Side-chain replacements in a minibinder against a gammaproteobacterial RES domain protein

Target sequence: MTERVLWRISNFKDLSGIGGTKVSGRWHTKGHPVVYLADWPATSLLEVLVHLELSMDELPEHFTLLRVELPDSISVIDGHDHLNEDWQMDVLATRKIGDRWLQGEESLLYRVPTAIVPANCNYLFNPLHPDAASAKLTAFDFPADKRLF

Starting binder, 68 residues: MSARERKRARQERLARALQTVFSILAFPFPEIGAEGIYQQFLAMAAGYDPSTARFLERRLRPLYEELQ

Here is the predicted structure of the unmutated complex.
């Protein structure tokens, strides 16, 4: 039996998606419970560094990495097929897509491209989907050891 | 700033970010090992256009070699 493993950097050790109710993201308007997961930890870290233009000095001493295990039988819709070629510059369009998917509860996961890392992808996770309870969450704390730079 | 200069600046920022993330991740996952982590970063770099991919690979290789 194989499992899908996805990743998130977060101080909140749950998948409730309450942050999505408070703040809009690229793929949702605020008010929707939603969790953004990455295919790999480096995808998340790179997006943070590039998007926020942070230097090594501005990283916290420690960060929490969440490992999310899901059965490979869970529902996934691939969102790449619905994107215009200008999707990276059109946040209103990407939010509309994500909001529609969240409202429909069609799948547990929705696979989306990253704006910064072409080889990798993110997954939207719908906490309100019936299969959300199948997720197994493990938290890892580890240092951003600046002495190595 | 010309288009070529903007591209090179973007490549440099991306390379610095990748080097930082590699240094963070090469350490706390001993079961994957430095080779496994390095191969994942090479795959990530290969997703960019060819000139960017070559630029990133050249910047990552010395860090990996230092861990050998």
């Amino acid at each position: 039996m194989t499992e899908r493993v996805l990743w998130r950097i977060s101080n909140f050790k749950d998948l409730s998606g309450i942050g999505g109710t408070k703040v809009s993201g690229r793929w949702h308007t605020k008010g929707h419970p939603v969790v953004y997961l990455a295919d790999w930890p480096a995808t998340s870290l790179l997006e943070v560094l590039v998007h926020l233009e942070l230097s090594m000095d501005e990283l916290p001493e420690h960060f929490t990495l969440l490992r999310v295990e899901l059965p490979d039988s869970i529902s996934v819709i691939d969102g790449h097929d619905h994107l215009n070629e200008d999707w990276q510059m059109d946040v209103l369009a990407t939010r509309k897509i994500g909001d529609r998917w969240l409202q429909g509860e069609e799948s547990l996961l929705y696979r989306v491209p990253t704006a910064i890392v072409p080889a990798n992808c993110n997954y939207l996770f719908n906490p309100l989907h019936p299969d959300a309870a199948s997720a197994k969450l493990t938290a890892f704390d580890f240092p951003a050891d600046k002495r190595l730079f | 700033m010309s288009a070529r200069e903007r591209k090179r600046a973007r490549q440099e920022r991306l390379a610095r970010a990748l080097q930082t993330v590699f240094s963070i991740l090469a350490f706390p996952f001993p079961e994957i090992g430095a080779e496994g982590i390095y191969q994942q970063f090479l795959a990530m770099a290969a997703g960019y256009d060819p000139s960017t991919a070559r630029f990133l690979e050249r910047r990552l290789r010395p860090l990996y070699e230092e861990l050998q």

The target was a RES domain-containing protein from Gammaproteobacteria. Its site centred on a mostly hydrophobic helical stretch from Pro41 to Leu54, bordered by Trp40, the loop from Ile116 to Asn120, strand residues including Leu65 and Phe142, and the C-terminal tail. The binder covered it with two helices and their adjoining loops. Every structure and outcome described here was computed, and none was measured. Each candidate was made from, and compared with, the best design up to that point, called the working design.

The first candidate was p.Met44Ser, in the binder's second helix, where the methionine lay against target Trp40, Ala42 and Val117. The replacement was predicted to be deleterious. The model could no longer place the binder reliably, probably because a small polar serine could not fill the hydrophobic space between those residues.

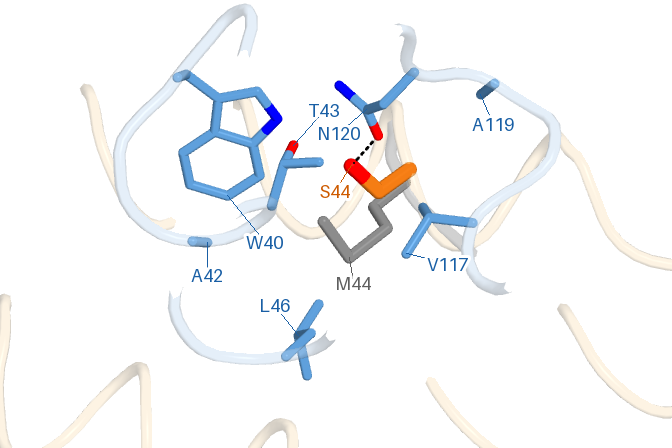
Close-up of p.Met44Ser with the old side chain in gray, the new one in orange and target residues, including Trp40, Ala42 and Val117, in blue. Dashes in these pictures mark polar contacts in a single prediction; the text counts only contacts that most of the models share.

In the first helix, p.Ala17Lys replaced an alanine that rested on target Leu49. By the model, this candidate was far less likely to bind. It had no dependable pose to inspect, but a long, charged side chain plausibly fitted poorly where a methyl group had faced a hydrophobic surface.

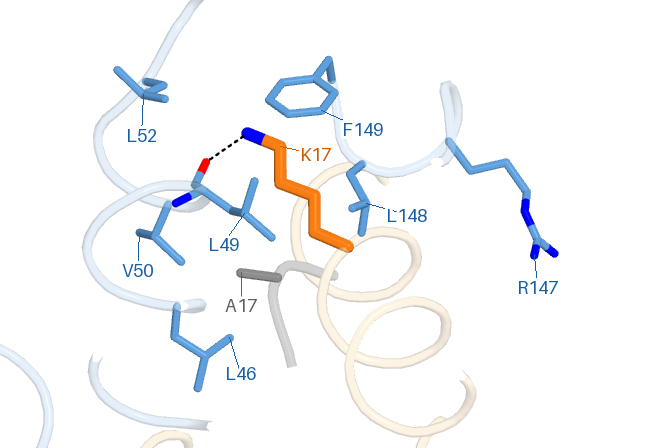
The p.Ala17Lys replacement beside target Leu46, Leu49 and Val50.

Next came p.Tyr48Glu. This binder loop tyrosine had hydrogen-bonded to the backbone of target Ile116 and leaned on target Pro118. The prediction was deleterious, and the binder's placement became uncertain. Glutamate has no ring to lay against proline and normally cannot donate a hydrogen bond, which may explain the loss.

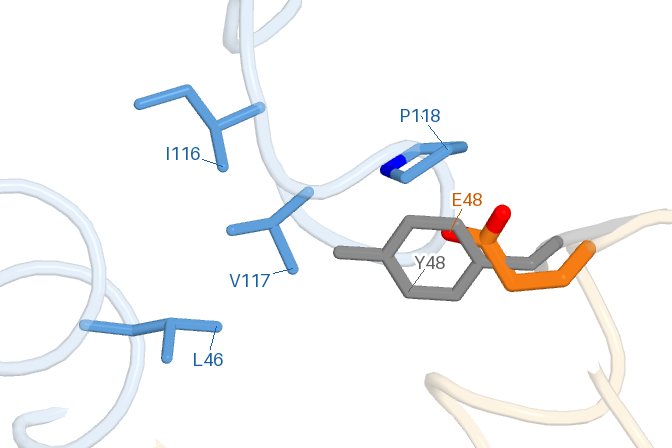
The p.Tyr48Glu variant laid onto the working design's pose, near target Ile116, Val117 and Pro118.

With p.Met44Gln, the methionine contacting target Trp40, Ala42 and Val117 gave way to a side chain of similar length. The model rated this candidate far less likely to bind and found no convincing pose. Together with the serine result, this suggested that length alone was insufficient and that the position needed nonpolar character.

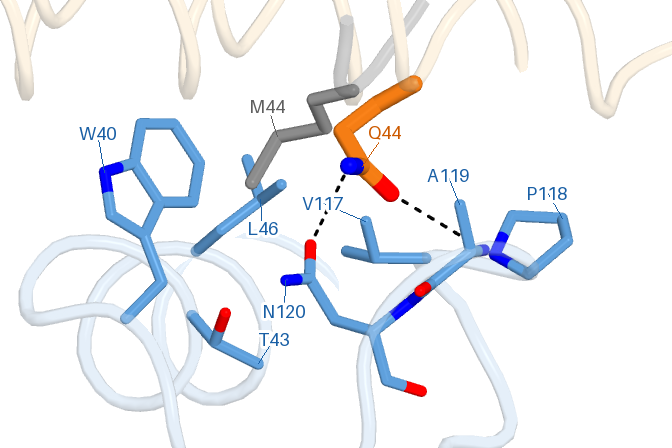
The p.Met44Gln replacement among target Trp40, Thr43, Leu46 and Val117.

The candidate p.Leu18Lys + p.Gln40Tyr altered both helices. Binder Leu18 had touched target Leu46, while binder Gln40 had lain against target Trp40 and hydrogen-bonded to it. The pair was predicted to be strongly deleterious, and no reliable complex emerged. Placing a charge against leucine was a plausible cause, although the two effects could not be separated.

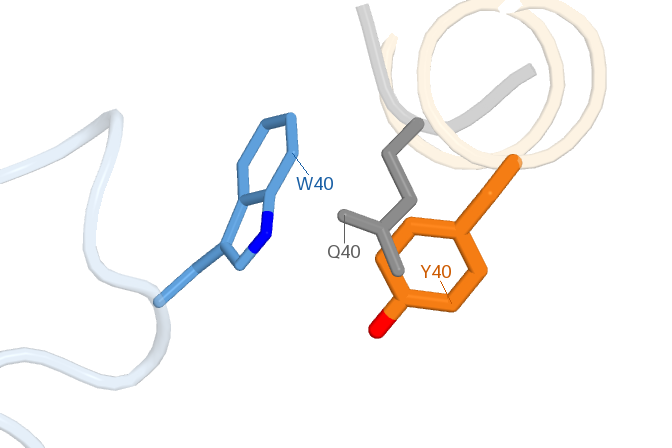
The p.Gln40Tyr replacement beside target Trp40, with the variant laid onto the working design's pose.

In p.Arg13Ile + p.Ser23Arg, both replacements fell on first-helix residues that had made no consistent contact with the target. The combination was predicted to be beneficial and became the working design. Binder Ile13 now lay against target Glu53, and binder Arg23 rested on target Leu148 and hydrogen-bonded to its backbone. Binder Leu14, Ala17 and Thr20 lost their respective contacts with target Leu46, Leu49 and Met56. The new interactions apparently outweighed these losses, but neither replacement could be credited alone.

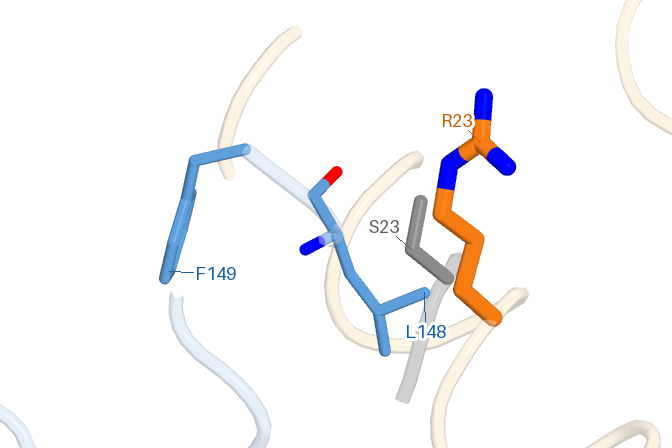
The p.Ser23Arg replacement next to target Leu148 and Phe149.

The replacement p.Met44Thr put a short, branched residue where methionine met target Trp40, Ala42 and Val117. Binding became far less likely, by the model. The threonine only grazed target Trp40, Leu46, Val117, Ala119 and Asn120. Like serine and glutamine, it presumably lacked the long nonpolar surface needed to fill this space.

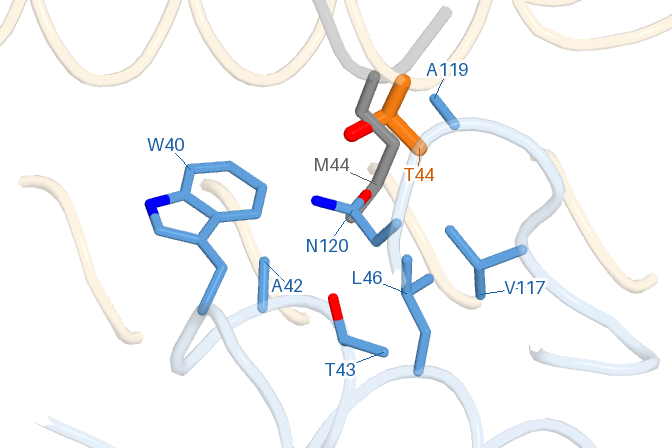
The p.Met44Thr replacement with target Trp40, Ala42, Val117 and their neighbours.

Back in the first helix, p.Thr20Ile enlarged a residue that sat against target Leu49 and Phe149. It was predicted to be strongly deleterious, leaving no trustworthy pose. Isoleucine would ordinarily suit such hydrophobic neighbours, so crowding was a possible cause, though there were no contacts to confirm it.

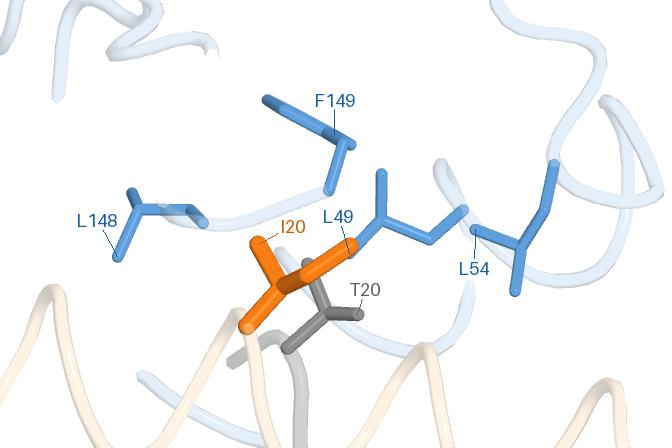
The p.Thr20Ile replacement near target Leu49, Leu54, Leu148 and Phe149.

The candidate p.Phe41Leu removed a second-helix ring that had contacted target Trp40 and Ala42. This one was more likely to bind, by the model, and was carried forward. The leucine itself only brushed target Ala42, but binder Ile24, Ile32 and Ala43 gained contacts with target Leu45, Pro41 and Trp40, respectively. The smaller side chain may have let the surrounding binder surface settle more closely.

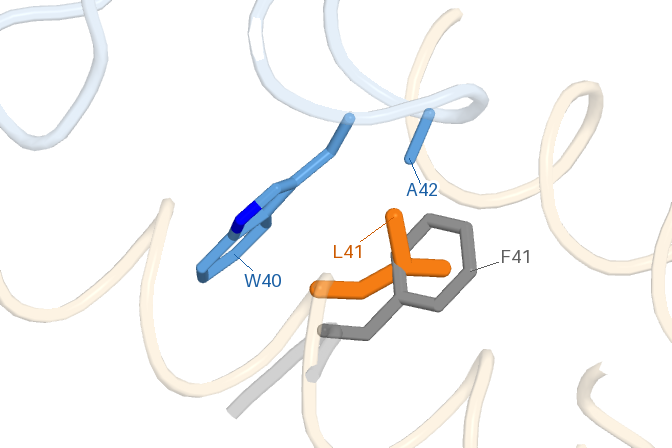
The p.Phe41Leu replacement beside target Trp40 and Ala42.

In p.Val21Ala + p.Gln40Glu, the binder's valine had touched target Ala42, Leu45 and Leu46, and its glutamine had touched target Trp40. The pair was predicted to be neutral and was not kept. Binder Ala21 reached only target Leu45, while binder Glu40 stayed against the tryptophan. Elsewhere, binder Arg16 formed a salt bridge with target Glu53 and binder Ala17 regained target Leu49, perhaps offsetting the lost packing.

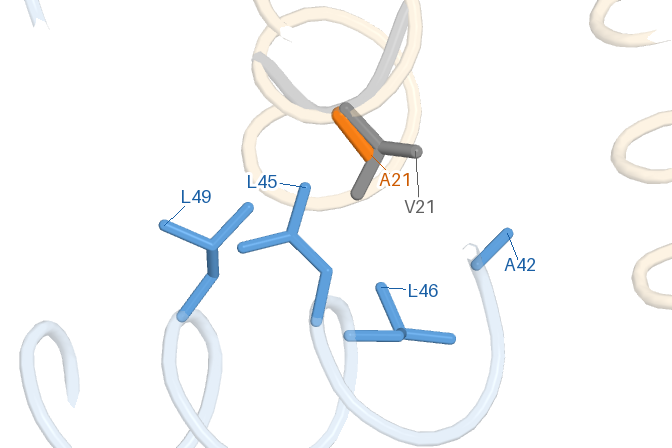
The p.Val21Ala replacement facing target Ala42, Leu45, Leu46 and Leu49.

At the end of the first helix, p.Pro28Leu replaced a proline that contacted target Phe142. The model judged it far more likely to bind, and it became the working design. Binder Leu28 reached target Leu65 as well as Phe142. Binder Phe27 also met target Phe142, and binder Arg16 paired with target Glu53. In exchange, binder Phe29 and Ile32 left target Pro41, and binder Glu31 lost a salt bridge to target Arg67. Leucine probably covered the hydrophobic strand surface better, and its backbone amide hydrogen, which proline lacks, may have steadied the helix end.

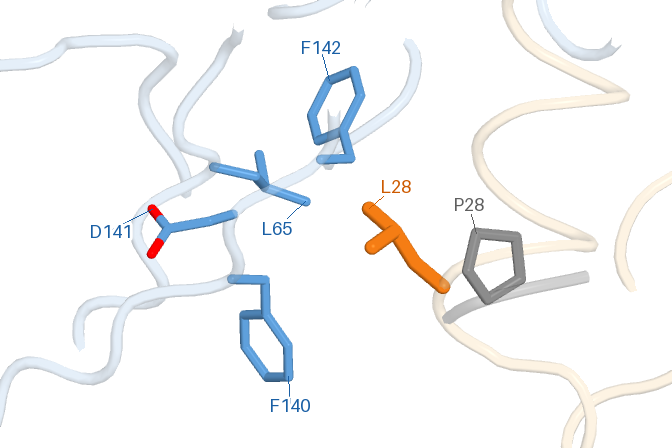
The p.Pro28Leu replacement with target Leu65, Phe140, Asp141 and Phe142.

The replacement p.Leu18Tyr introduced a ring where the binder's leucine met target Leu46. The predicted effect was neutral, so leucine stayed. Tyrosine kept the same contact, and binder Met44 additionally reached target Asn120. The position seemed to have room for a larger residue without gaining anything from it.

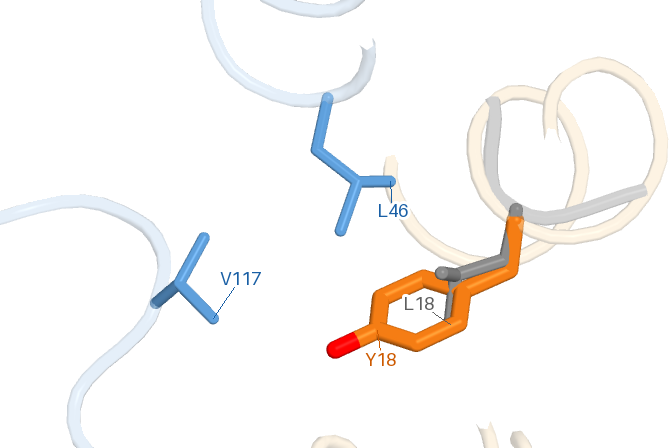
The p.Leu18Tyr replacement near target Leu46 and Val117.

The candidate p.Gln40Phe + p.Tyr48Val changed two hydrogen-bonding residues. The glutamine had engaged target Trp40, and the tyrosine had bonded to the backbone of target Ile116 while resting on Pro118. Together the replacements were predicted to be strongly deleterious. Binder Phe40 still touched the tryptophan but without a hydrogen bond, binder Val48 made no lasting contact, and binder Leu25 lost target Ala42. Removing the tyrosine probably contributed, given the earlier p.Tyr48Glu result, although its share was not isolated.

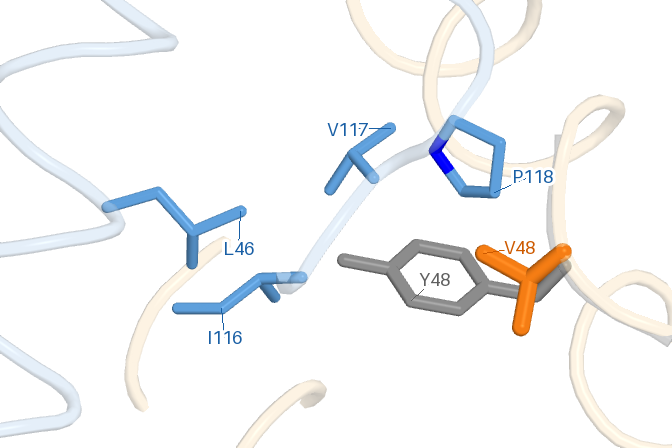
The p.Tyr48Val replacement beside target Ile116, Val117 and Pro118.

With p.Arg16Leu + p.Gly47Asn, the binder exchanged the arginine paired with target Glu53 and a second-helix glycine that lightly touched target Pro118 and Ala119. By the model, the result was less likely to bind. Binder Asn47 packed against both loop residues and binder Ala17 regained target Leu49, but binder Leu16 found no steady partner. The lost salt bridge may have outweighed the added packing, or the glycine's backbone freedom may have mattered.

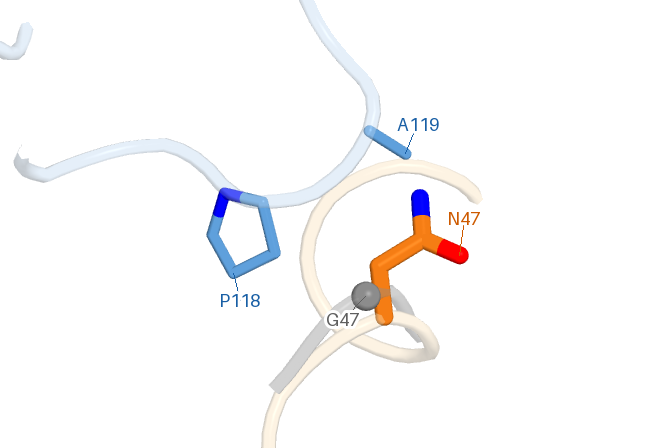
The p.Gly47Asn replacement next to target Pro118 and Ala119.

The replacement p.Thr20Val swapped a hydroxyl for a methyl group on the residue touching target Leu49 and Phe149. It was predicted to be neutral, and threonine was retained. Valine preserved both contacts. Since it is close to threonine in size, while the larger isoleucine had fared much worse in an earlier working design, size appeared to matter more here than polarity.

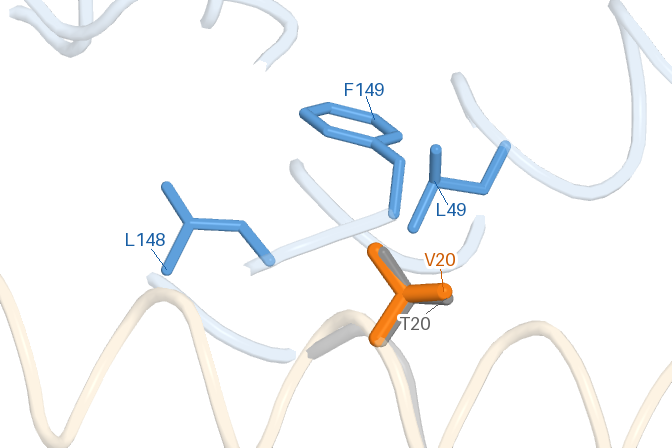
The p.Thr20Val replacement with target Leu49, Leu148 and Phe149.

The candidate p.Arg23Val shortened the binder side chain lying against target Leu148. The model rated it less likely to bind. Valine still touched that leucine, but binder Phe27 no longer did, binder Leu28 lost target Leu65, and binder Phe29 traded target Phe140 for Pro41. Arginine's reach, or its greater preference for helices, may have kept this end of the helix seated.

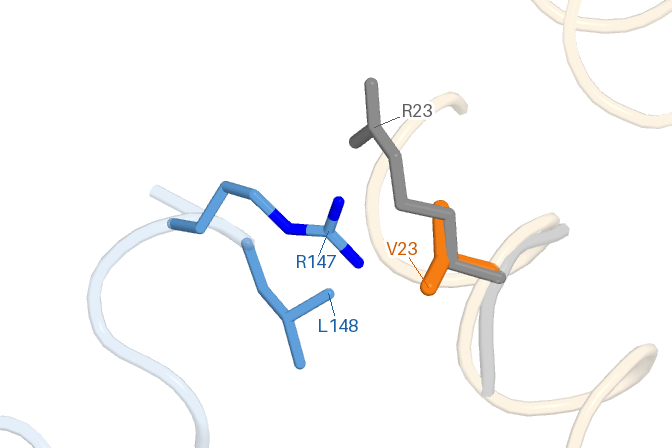
The p.Arg23Val replacement beside target Arg147 and Leu148.

In p.Ile13Gln, a polar residue replaced the isoleucine contacting target Val50 and Glu53. The candidate was about as likely to bind, by the model, and was not adopted. Glutamine kept only the contact with target Glu53, while binder Phe27 gained one with target Pro143. This position at the edge of the site apparently did not require a hydrophobic residue.

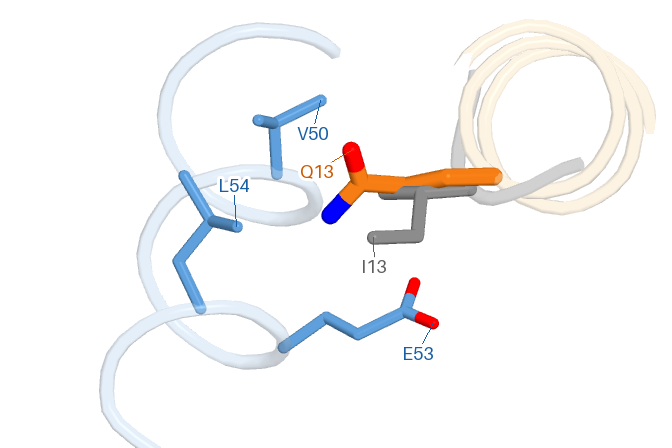
The p.Ile13Gln replacement near target Val50, Glu53 and Leu54.

The best design overall carried p.Arg13Ile + p.Ser23Arg + p.Pro28Leu + p.Phe41Leu. By the model, it was far more likely to bind than the starting binder, and its interface was predicted with confidence.

Its sequence: MSARERKRARQEILARALQTVFRILAFLFPEIGAEGIYQQLLAMAAGYDPSTARFLERRLRPLYEELQ

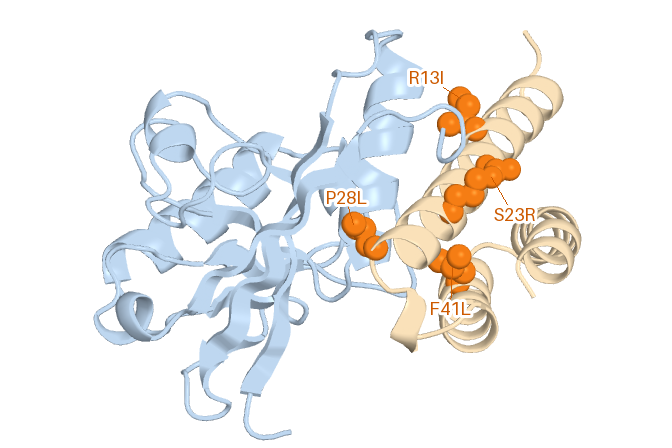
The whole final complex, with the target in pale blue, the binder in pale orange and the side chains that differ from the start as orange spheres.

Overall, the predictions favored a continuous hydrophobic face on the binder's first helix. Binder Leu14, Leu18, Val21, Ile24 and Leu25 covered the target helix around Ala42, Leu45 and Leu46, while binder Phe27, Leu28 and Phe29 extended that face over target Leu65, Phe140 and Phe142. Leucine was strongly preferred to proline at binder position 28. Alongside this face, the model favored a compact threonine or valine at binder position 20 and arginine over valine at 23, against the target's tail. Binder Arg16 supplied a salt bridge to target Glu53, though its value was never tested alone.

On the other side of the binder, the predictions favored a long nonpolar methionine at 44 between target Trp40 and Val117, leucine over phenylalanine at 41, and a tyrosine at 48 to engage the target's Ile116 backbone and Pro118. Binder Gln40 added a hydrogen bond to target Trp40. The binder tolerated glutamine at 13, tyrosine at 18, and alanine at 21 together with glutamate at 40. The choices to avoid, by the model, were polar residues at 44, lysine at 17, isoleucine at 20 and loss of the tyrosine at 48, with lysine at 18 also suspect.